# Mutating a nanobody against a YwqK family antitoxin

The target was the toxin-antitoxin system YwqK family antitoxin from Moritella viscosa.

Target sequence: MNNCFILLALLLFSCANQPLSSLSIKEIPAENVTEDKGLIFEKGSQIPFTGSLIKYHSNGNLRFKVAFIDGKQNGPYLRYYDTGTLKLKTNYKNGKEDGLHQFYRRGKLWHQKYFKNGKLHGVTNKYWPNGQLRESTCYIKGKMHDISGCNNL

Starting nanobody, numbered sequentially along the chain: QVQLQESGGGLVQAGGSLRLSCAASGNVSDIYGMGWYRQAPGKERELVAGINGFGVKTYADSVKGRFTISRDNAKNTVYLQMNSLKPEDTAVYYCAVGEGTLSVGVGEVRYWGQGTQVTVSS

Predicted starting complex, target first:
């Protein structure tokens, strides 16, 4: 009797406690893959890899994590200095860089770019060490334009 | 802007070894694929070995088991260790850097080195 009510109450409160990893995002060492015809495979598999590749610096700090769907890069690509600070955050869609690209030095944003289908597409900003904007450049389909060309993007 | 400088070529007898190096100047990210092509006289330039942005290595069938590619990202340098050399390995060897994370044999090559001659005598 109490076990049924306790289980019902725990289920009501623990619906938010479902393991987030129940979707099985596979993480494997980057050295455990092969590359064939532009697709990434886990060694010994003929199925294009879905999951994340991980590699560590020699000191044990995370070096990079990169997401794949069906053997193609898809989602975030994160890289870190051996100090553990972020070095690069960029995004991929269907094997091509797409979206925001941010590069850091000494914990500070050094430049950011936008990509679409693997080409620069949007405003590229470079920053001074104090965080103030140093330079803005507009790119459309990989080609440089006047900065006003990016107003409608 | 990236410049690639090959070194380590030369004349060697069949069965010998050479180690090619390619130092990249400029801002070459270690997420880009790098590799080696070669071109013998009268032939098309062909992939020899590639290493992608994740460290995955690929080799032409003709060099598997004899050649080893590696990279030192701290030095922006890619290496080709060439063992058990044969006269048919005689060619100009070119360092290559791709446009993205894939191996240079799959993606487009964005930067080429000047080339280094390898000559294998019988």
């Amino acid at each position: 009797m109490n076990n049924c009510f306790i289980l019902l109450a725990l289920l009501l409160f623990s619906c938010a406690n479902q393991p987030l990893s129940s979707l099985s995002i596979k993480e494997i060492p980057a050295e455990n893959v092969t590359e064939d015809k532009g697709l990434i495979f886990e060694k010994g598999s003929q199925i294009p890899f879905t999951g994340s590749l991980i590699k560590y610096h020699s000191n044990g700090n995370l070096r990079f994590k990169v997401a794949f769907i069906d053997g193609k890069q898809n989602g975030p690509y994160l890289r870190y200095y051996d100090t553990g600070t972020l070095k690069l955050k960029t995004n991929y869609k269907n094997g091509k860089e797409d979206g925001l690209h941010q590069f850091y030095r000494r914990g500070k944003l050094w430049h950011q770019k936008y990509f679409k289908n693997g080409k620069l597409h949007g405003v590229t900003n470079k920053y001074w060490p104090n965080g103030q904007l140093r330079e803005s450049t507009c790119y459309i389909k990989g080609k440089m334009h006047d900065i006003s060309g990016c107003n409608n993007l | 802007q990236v410049q690639l400088q090959e070194s380590g070529g030369g004349l060697v007898q069949a069965g010998g070894s050479l180690r090619l190096s390619c130092a990249a100047s400029g801002n070459v990210s270690d997420i880009y694929g790098m590799g080696w092509y070669r071109q013998a006289p009268g032939k098309e330039r062909e992939l020899v070995a590639g290493i992608n942005g994740f460290g995955v290595k690929t080799y032409a069938d003709s060099v598997k088991g004899r050649f080893t590619i590696s990279r030192d990202n701290a030095k922006n340098t890619v290496y080709l260790q060439m063992n058990s050399l044969k006269p048919e390995d005689t060619a100009v060897y070119y360092c290559a850097v791709g446009e993205g994370t894939l191996s240079v044999g799959v993606g487009e090559v964005r930067y080429w080195g000047q080339g280094t001659q390898v000559t294998v005598s019988s």

All structures and binding outcomes described here were computed, and none was measured by experiment.

## Step 1: L102I

The binder mutation L102I was predicted to be unfavorable for binding. In the starting design, L102 of CDR3 lay against the target's E35 and G38, but the isoleucine variant could not be placed reliably. Isoleucine is the same size as leucine but branches next to the backbone, a shape that may have suited this spot poorly. The starting design remained the incumbent.

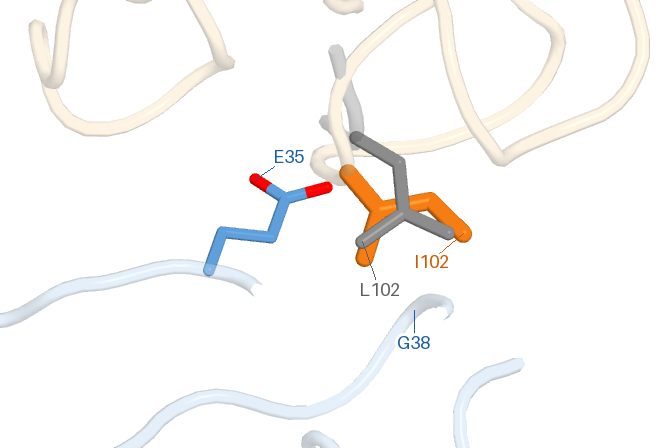
L102I is shown near the target's E35 and G38, with the old side chain gray, the new one orange and target residues blue. In every panel, a dashed line is a polar contact in that particular model; the description keeps to bonds found in a majority of the models.

## Step 2: F54M+T101H

With F54M+T101H, the binder's predicted affinity fell sharply. F54 in CDR2 had nestled among the target's F64, V66, F68, Q73 and Y77, while T101 in CDR3 had hydrogen-bonded to the target's Q73. The variant's binding mode was uncertain. Either the loss of the aromatic ring or the bulk of histidine could have been responsible, and the pair was discarded.

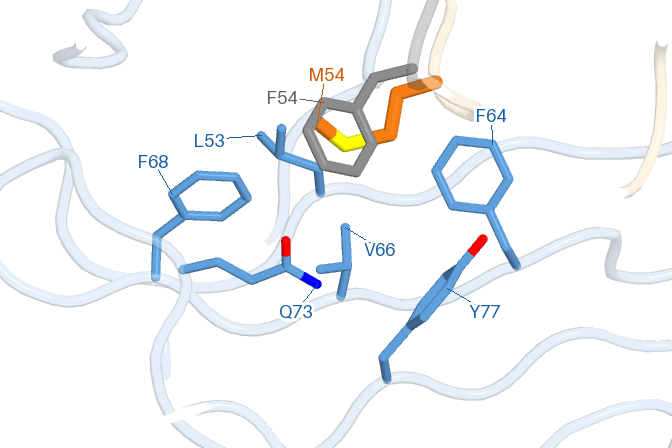
F54M is shown with the target's L53, F64, V66, F68, Q73 and Y77.

## Step 3: S103R

By the model's reckoning, the S103R variant was a weaker binder than the incumbent. S103 in CDR3 had hydrogen-bonded to the target's E35 through both backbone and side chain. Arginine might seem a natural partner for glutamate, yet no dependable pose emerged. A close backbone approach perhaps left little room for a long side chain, and serine was kept.

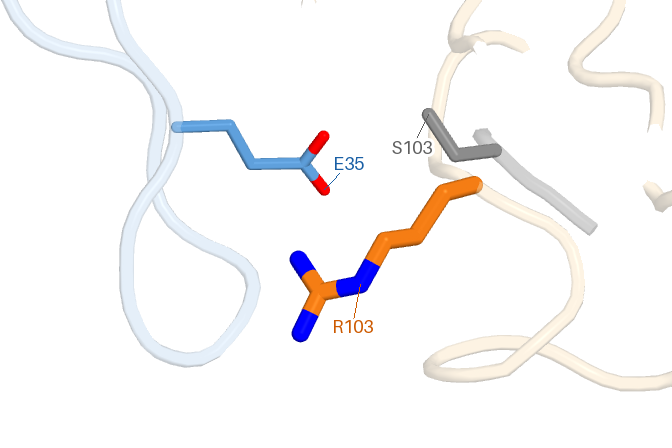
S103R is shown beside the target's E35.

## Step 4: N52K

The predicted effect of N52K on binding was strongly negative. N52 in CDR2 had also hydrogen-bonded to the target's E35, and with lysine there the complex could not be modelled with confidence. A short amide probably met the glutamate at a distance and angle that lysine could not reproduce, despite its complementary charge. Asparagine stayed.

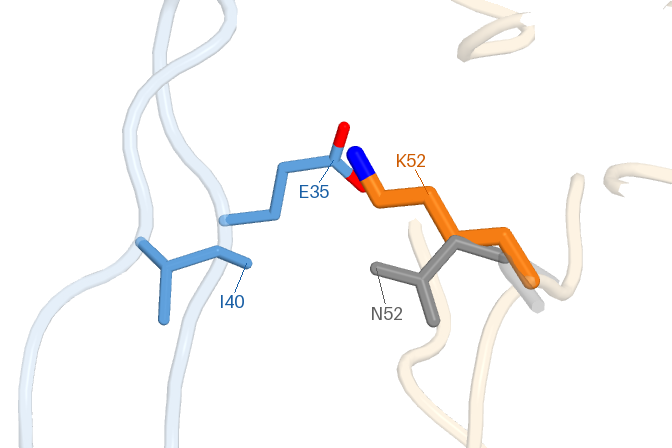
N52K is shown near the target's E35 and I40, with the variant laid onto the earlier design's pose.

## Step 5: V56A+L102I

V56A+L102I was computed to be unfavorable for binding. V56 in CDR2 had rested on the target's T34, and L102 on its E35 and G38. The variant's position on the target was unresolved. Alanine offers less packing surface than valine, but L102I had already been detrimental alone, so no separate cost could be assigned to V56A. Neither was retained.

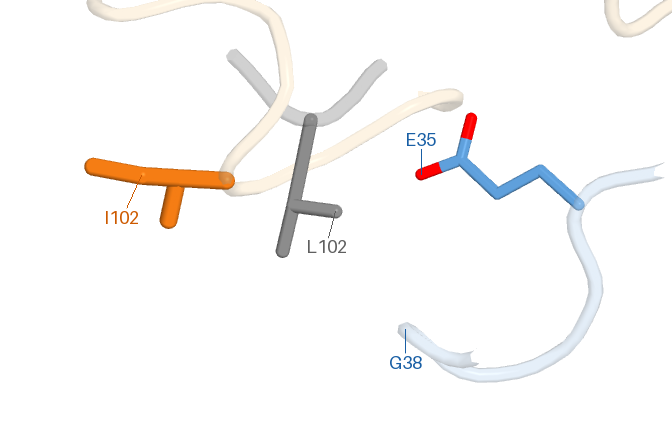
L102I is shown near the target's E35 and G38, with the variant laid onto the earlier design's pose.

## Step 6: D30E+I31R

When the binder carried D30E+I31R, its expected affinity rose. In CDR1, D30 had formed salt bridges with the target's R63 and R79. The longer E30 kept these, packed against R79 and also reached K87.

I31 had lain against the target's Y77, R79 and L88. R31 still touched Y77 and L88, and added a hydrogen bond to Y92 and a salt bridge with E97. Elsewhere, the binder's S103 lost its side-chain bond to the target's E35 but kept the backbone one. Better charge pairing plausibly explained the gain, although neither mutation could be credited alone. This variant became the incumbent.

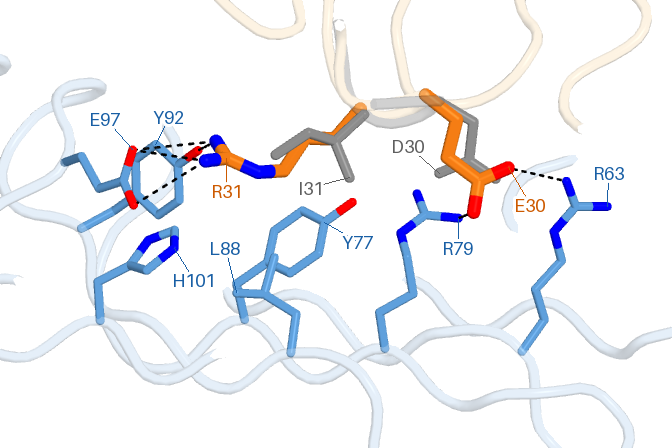
D30E and I31R are shown with the target's R63, Y77, R79, L88, Y92, E97 and H101.

## Step 7: R31S

In the model, the R31S variant bound about as well as the incumbent. Serine gave up arginine's contacts with the target's L88, Y92 and E97, but stayed against Y77 and hydrogen-bonded to it. The binder's F54 traded the target's I40 for Y77, and V56 regained contact with the target's T34. These gains may have offset the losses, suggesting that the salt bridge to E97 was dispensable. The incumbent kept R31.

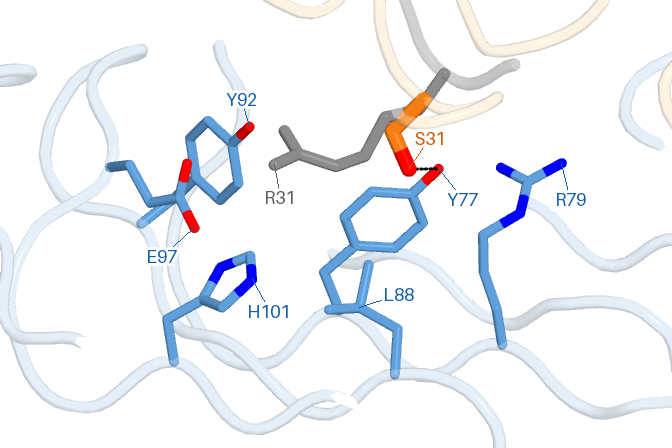
R31S is shown with the target's Y77, R79, L88, Y92, E97 and H101.

## Step 8: S103D

The computed effect of S103D on binding was strongly negative. The incumbent's S103 had held the target's E35 through a backbone hydrogen bond, whereas the aspartate variant found no convincing placement. Repulsion between the carboxylates may have contributed. Since arginine had also fared poorly, however, the position seemed to favor a small, neutral side chain, and serine remained.

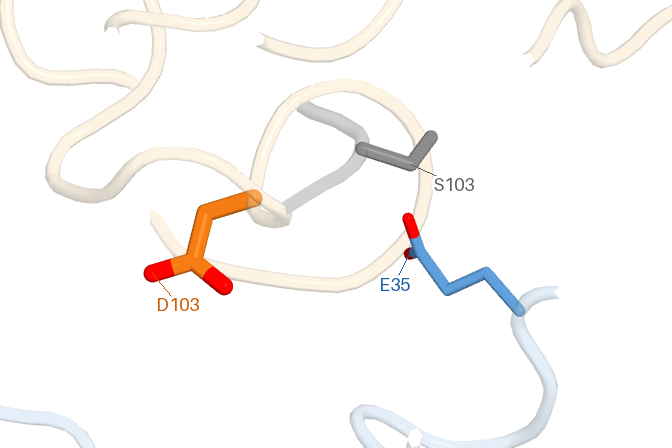
S103D is shown beside the target's E35, with the variant laid onto the earlier design's pose.

## Step 9: S103P

S103P was predicted to be highly unfavorable for binding, and it left the pose in doubt. Proline is compact and uncharged, but it restricts the backbone and has no amide hydrogen to donate. Either property could have disrupted the backbone bond between S103 and the target's E35. The mutation was dropped.

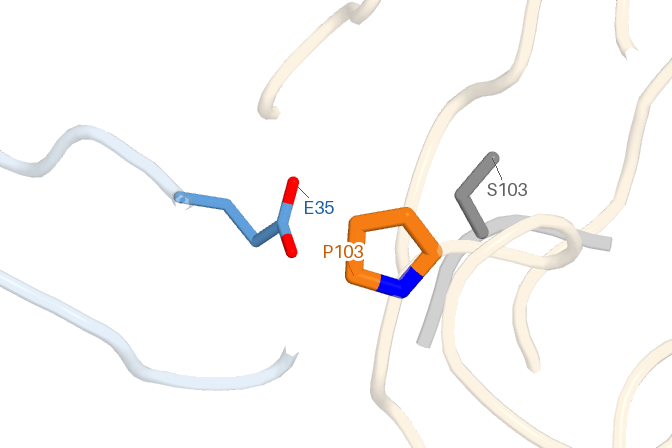
S103P is shown beside the target's E35.

## Step 10: L102M

With L102M in the binder, predicted affinity rose. The incumbent's L102 had packed against the target's E35, G38 and I40, and methionine covered the same residues. In CDR2, V56 gained contact with the target's T34 while F54 lost contact with its I40.

The unchanged partners at position 102 did not explain the improvement. One inference, consistent with L102I, was that a flexible, unbranched chain settled more easily onto this strand and loop. The variant became the incumbent, carrying E30, R31 and M102.

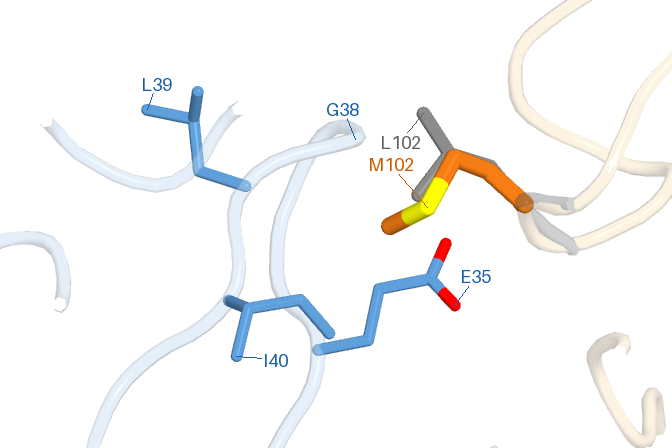
L102M is shown with the target's E35, G38, L39 and I40.

## Step 11: R31F

The model judged the R31F variant a weaker binder than the incumbent. Phenylalanine lay against the target's R79, L88 and F103, but lost arginine's packing on Y77, hydrogen bond to Y92 and salt bridge with E97. The binder's F54 and T101 both picked up contact with the target's Y77, evidently without compensating. As serine had been tolerated, position 31 appeared to benefit more from hydrogen bonding than from hydrophobic bulk. R31 was retained.

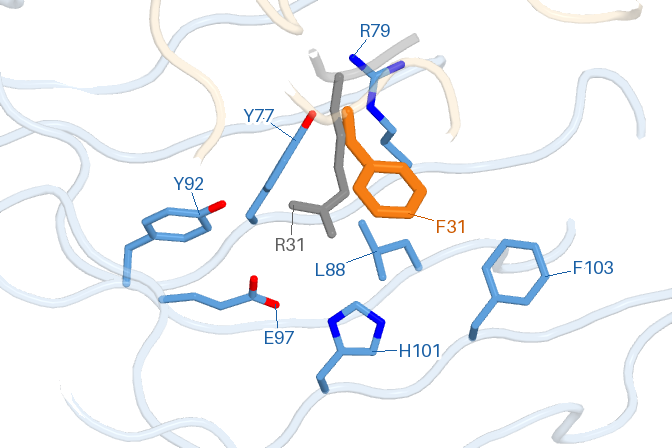
R31F is shown with the target's Y77, R79, L88, Y92, E97, H101 and F103.

## Step 12: T101L

The modelled effect of T101L on binding was strongly negative. The incumbent's T101 had rested against the target's Q73, and leucine extended to Y77 as well. The binder also gained a backbone hydrogen bond from E30 to Y77, a salt bridge from E99 to K96 and packing of F54 on I40.

However, the binder's R31 lost its contacts with the target's Y77 and Y92, and F54 lost Q73. The larger side chain seemed to have displaced its neighbors, and the new contacts did not make up for it. Threonine stayed.

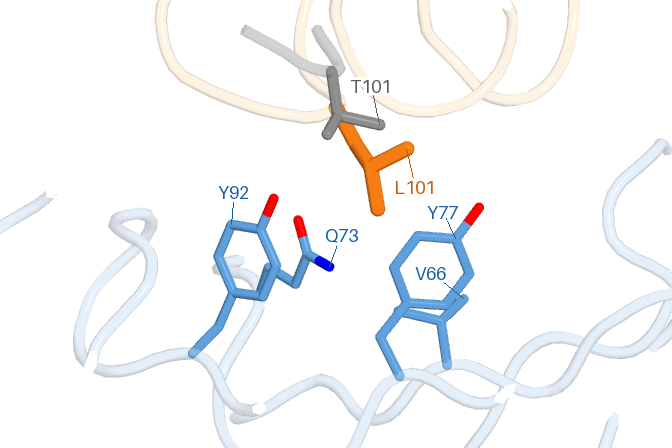
T101L is shown with the target's V66, Q73, Y77 and Y92.

## Step 13: T101S

T101S was predicted to be roughly neutral for binding. Where threonine had packed against the target's Q73, serine only grazed Q73 and Y92. Threonine's methyl group therefore seemed to contribute little, and the position apparently tolerated a smaller polar residue far better than a larger hydrophobic one. The incumbent was unchanged.

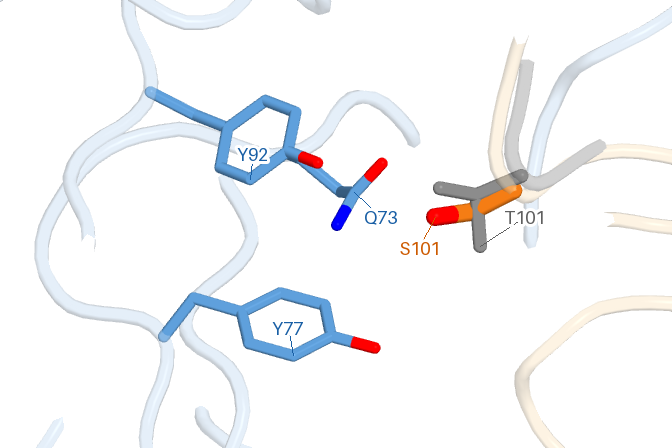
T101S is shown with the target's Q73, Y77 and Y92.

## Step 14: F54D

Once the binder carried F54D, its expected affinity fell steeply. The incumbent's F54 had sat among the target's L53, F64, V66, F68 and Q73, and no trustworthy pose was obtained with aspartate. Burying a short, charged group in this largely hydrophobic patch would probably cost both packing and hydration. The mutation was rejected.

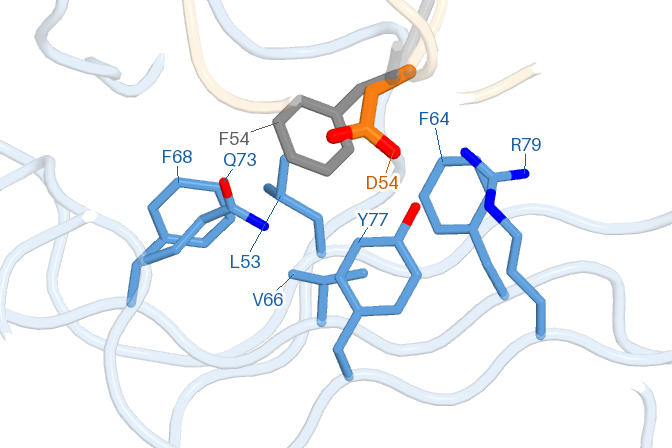
F54D is shown with the target's L53, F64, V66, F68, Q73, Y77 and R79, with the variant laid onto the earlier design's pose.

## Step 15: G53Y

By the model's estimate, the G53Y variant was a much weaker binder than the incumbent. G53 in CDR2 had only brushed the target's F64, and the tyrosine variant could not be docked with any certainty. Slight contact did not necessarily mean free space: glycine may have permitted a close approach, or a loop shape that positioned the neighboring F54. Glycine was kept.

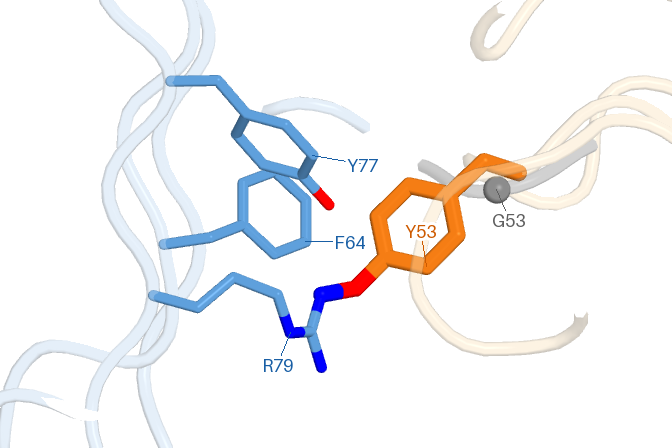
G53Y is shown with the target's F64, Y77 and R79.

## Step 16: F54V

The predicted effect of F54V on binding was strongly negative. Valine still touched the target's L53 and F64 but did not reach V66, F68 or Q73, as phenylalanine had. Hydrophobicity alone thus appeared insufficient, and the patch seemed to need the breadth of an aromatic ring. F54 remained.

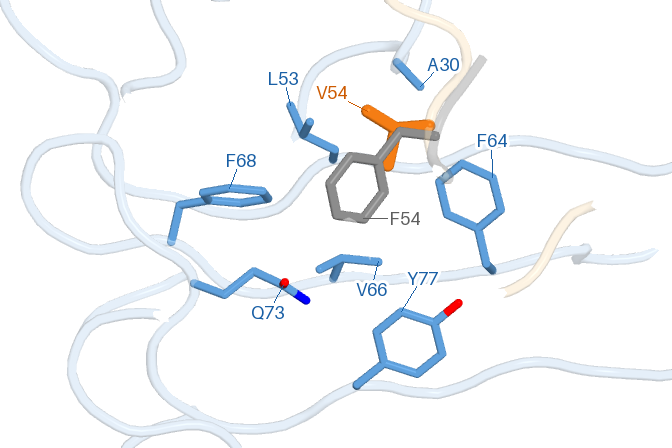
F54V is shown with the target's A30, L53, F64, V66, F68, Q73 and Y77.

## Step 17: R31S

R31S, now made alongside M102, was computed to be favorable for binding. Serine again packed against and hydrogen-bonded to the target's Y77, giving up arginine's contacts with L88, Y92 and E97. The binder's F54 exchanged the target's L53 for Y77, so the smaller residue may have let the ring settle against that tyrosine.

Similar changes had accompanied the neutral result in step 7, and the contacts did not explain the difference. The mutation's value may have depended on the residue at position 102. This variant became the incumbent.

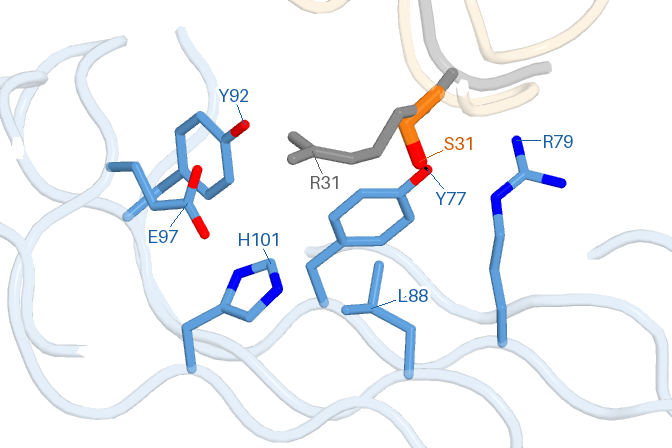
R31S is shown with the target's Y77, R79, L88, Y92, E97 and H101.

## Step 18: F54K

With F54K, the binder's modelled affinity dropped sharply. The incumbent's F54 had packed against the target's F64, V66, F68 and Y77, while the lysine variant had no well-defined pose. Lysine is long, but it lacks a flat ring and brings a charge, probably a poor match for this patch. The incumbent stood.

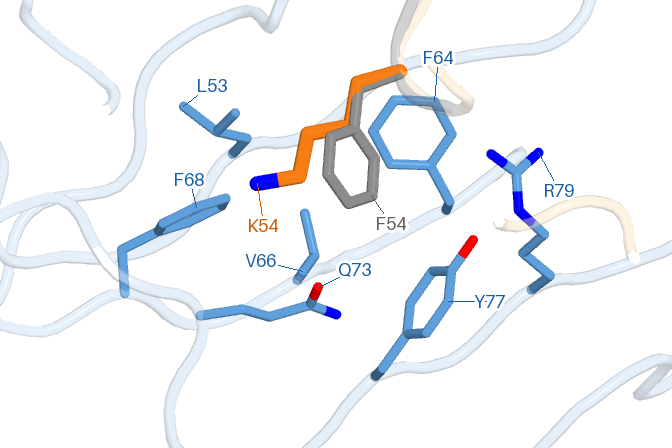
F54K is shown with the target's L53, F64, V66, F68, Q73, Y77 and R79, with the variant laid onto the earlier design's pose.

## The final design and what the target favored

The best design came from step 17 and differed from the start by D30E+I31S+L102M. It was predicted to bind far better than the starting nanobody, with a confidently modelled interface.

Final sequence: QVQLQESGGGLVQAGGSLRLSCAASGNVSESYGMGWYRQAPGKERELVAGINGFGVKTYADSVKGRFTISRDNAKNTVYLQMNSLKPEDTAVYYCAVGEGTMSVGVGEVRYWGQGTQVTVSS

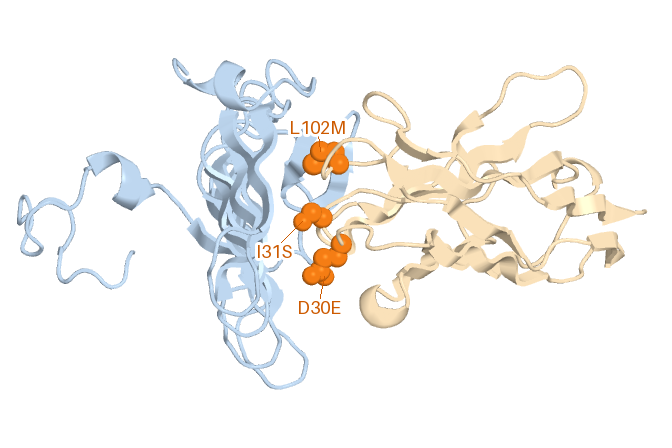
The whole final complex is shown with the target pale blue, the binder pale orange and the side chains that differ from the start as orange spheres.

In CDR2, the predictions favored phenylalanine at position 54, set against the target's F64, V66, F68 and Y77. They also favored keeping G53, whose backbone hydrogen-bonded to the target's R79 in the final model, and N52, which bonded to its E35. The binder's V56 packed along the target's V33, T34 and E35, though it was never mutated alone.

In CDR1, the favored combination was glutamate at position 30, facing the target's basic R63, R79 and K87, and serine at position 31, bonded to the target's Y77. Glutamate's own contribution was not isolated. In CDR3, the predictions favored a small hydroxyl-bearing residue at 101 beside the target's Q73, methionine at 102 across its E35, G38 and I40, and serine at 103 with a backbone bond to E35. The binder's V106, left untested, rested on the target's G38.

The predictions argued against small or charged replacements for the binder's F54, bulky residues at 53 or 101, phenylalanine at 31, isoleucine at 102, and aspartate or proline at 103. They also disfavored long basic side chains at 52 or 103, where short, neutral hydrogen-bonding residues appeared to suit the target's E35 better than an opposite charge.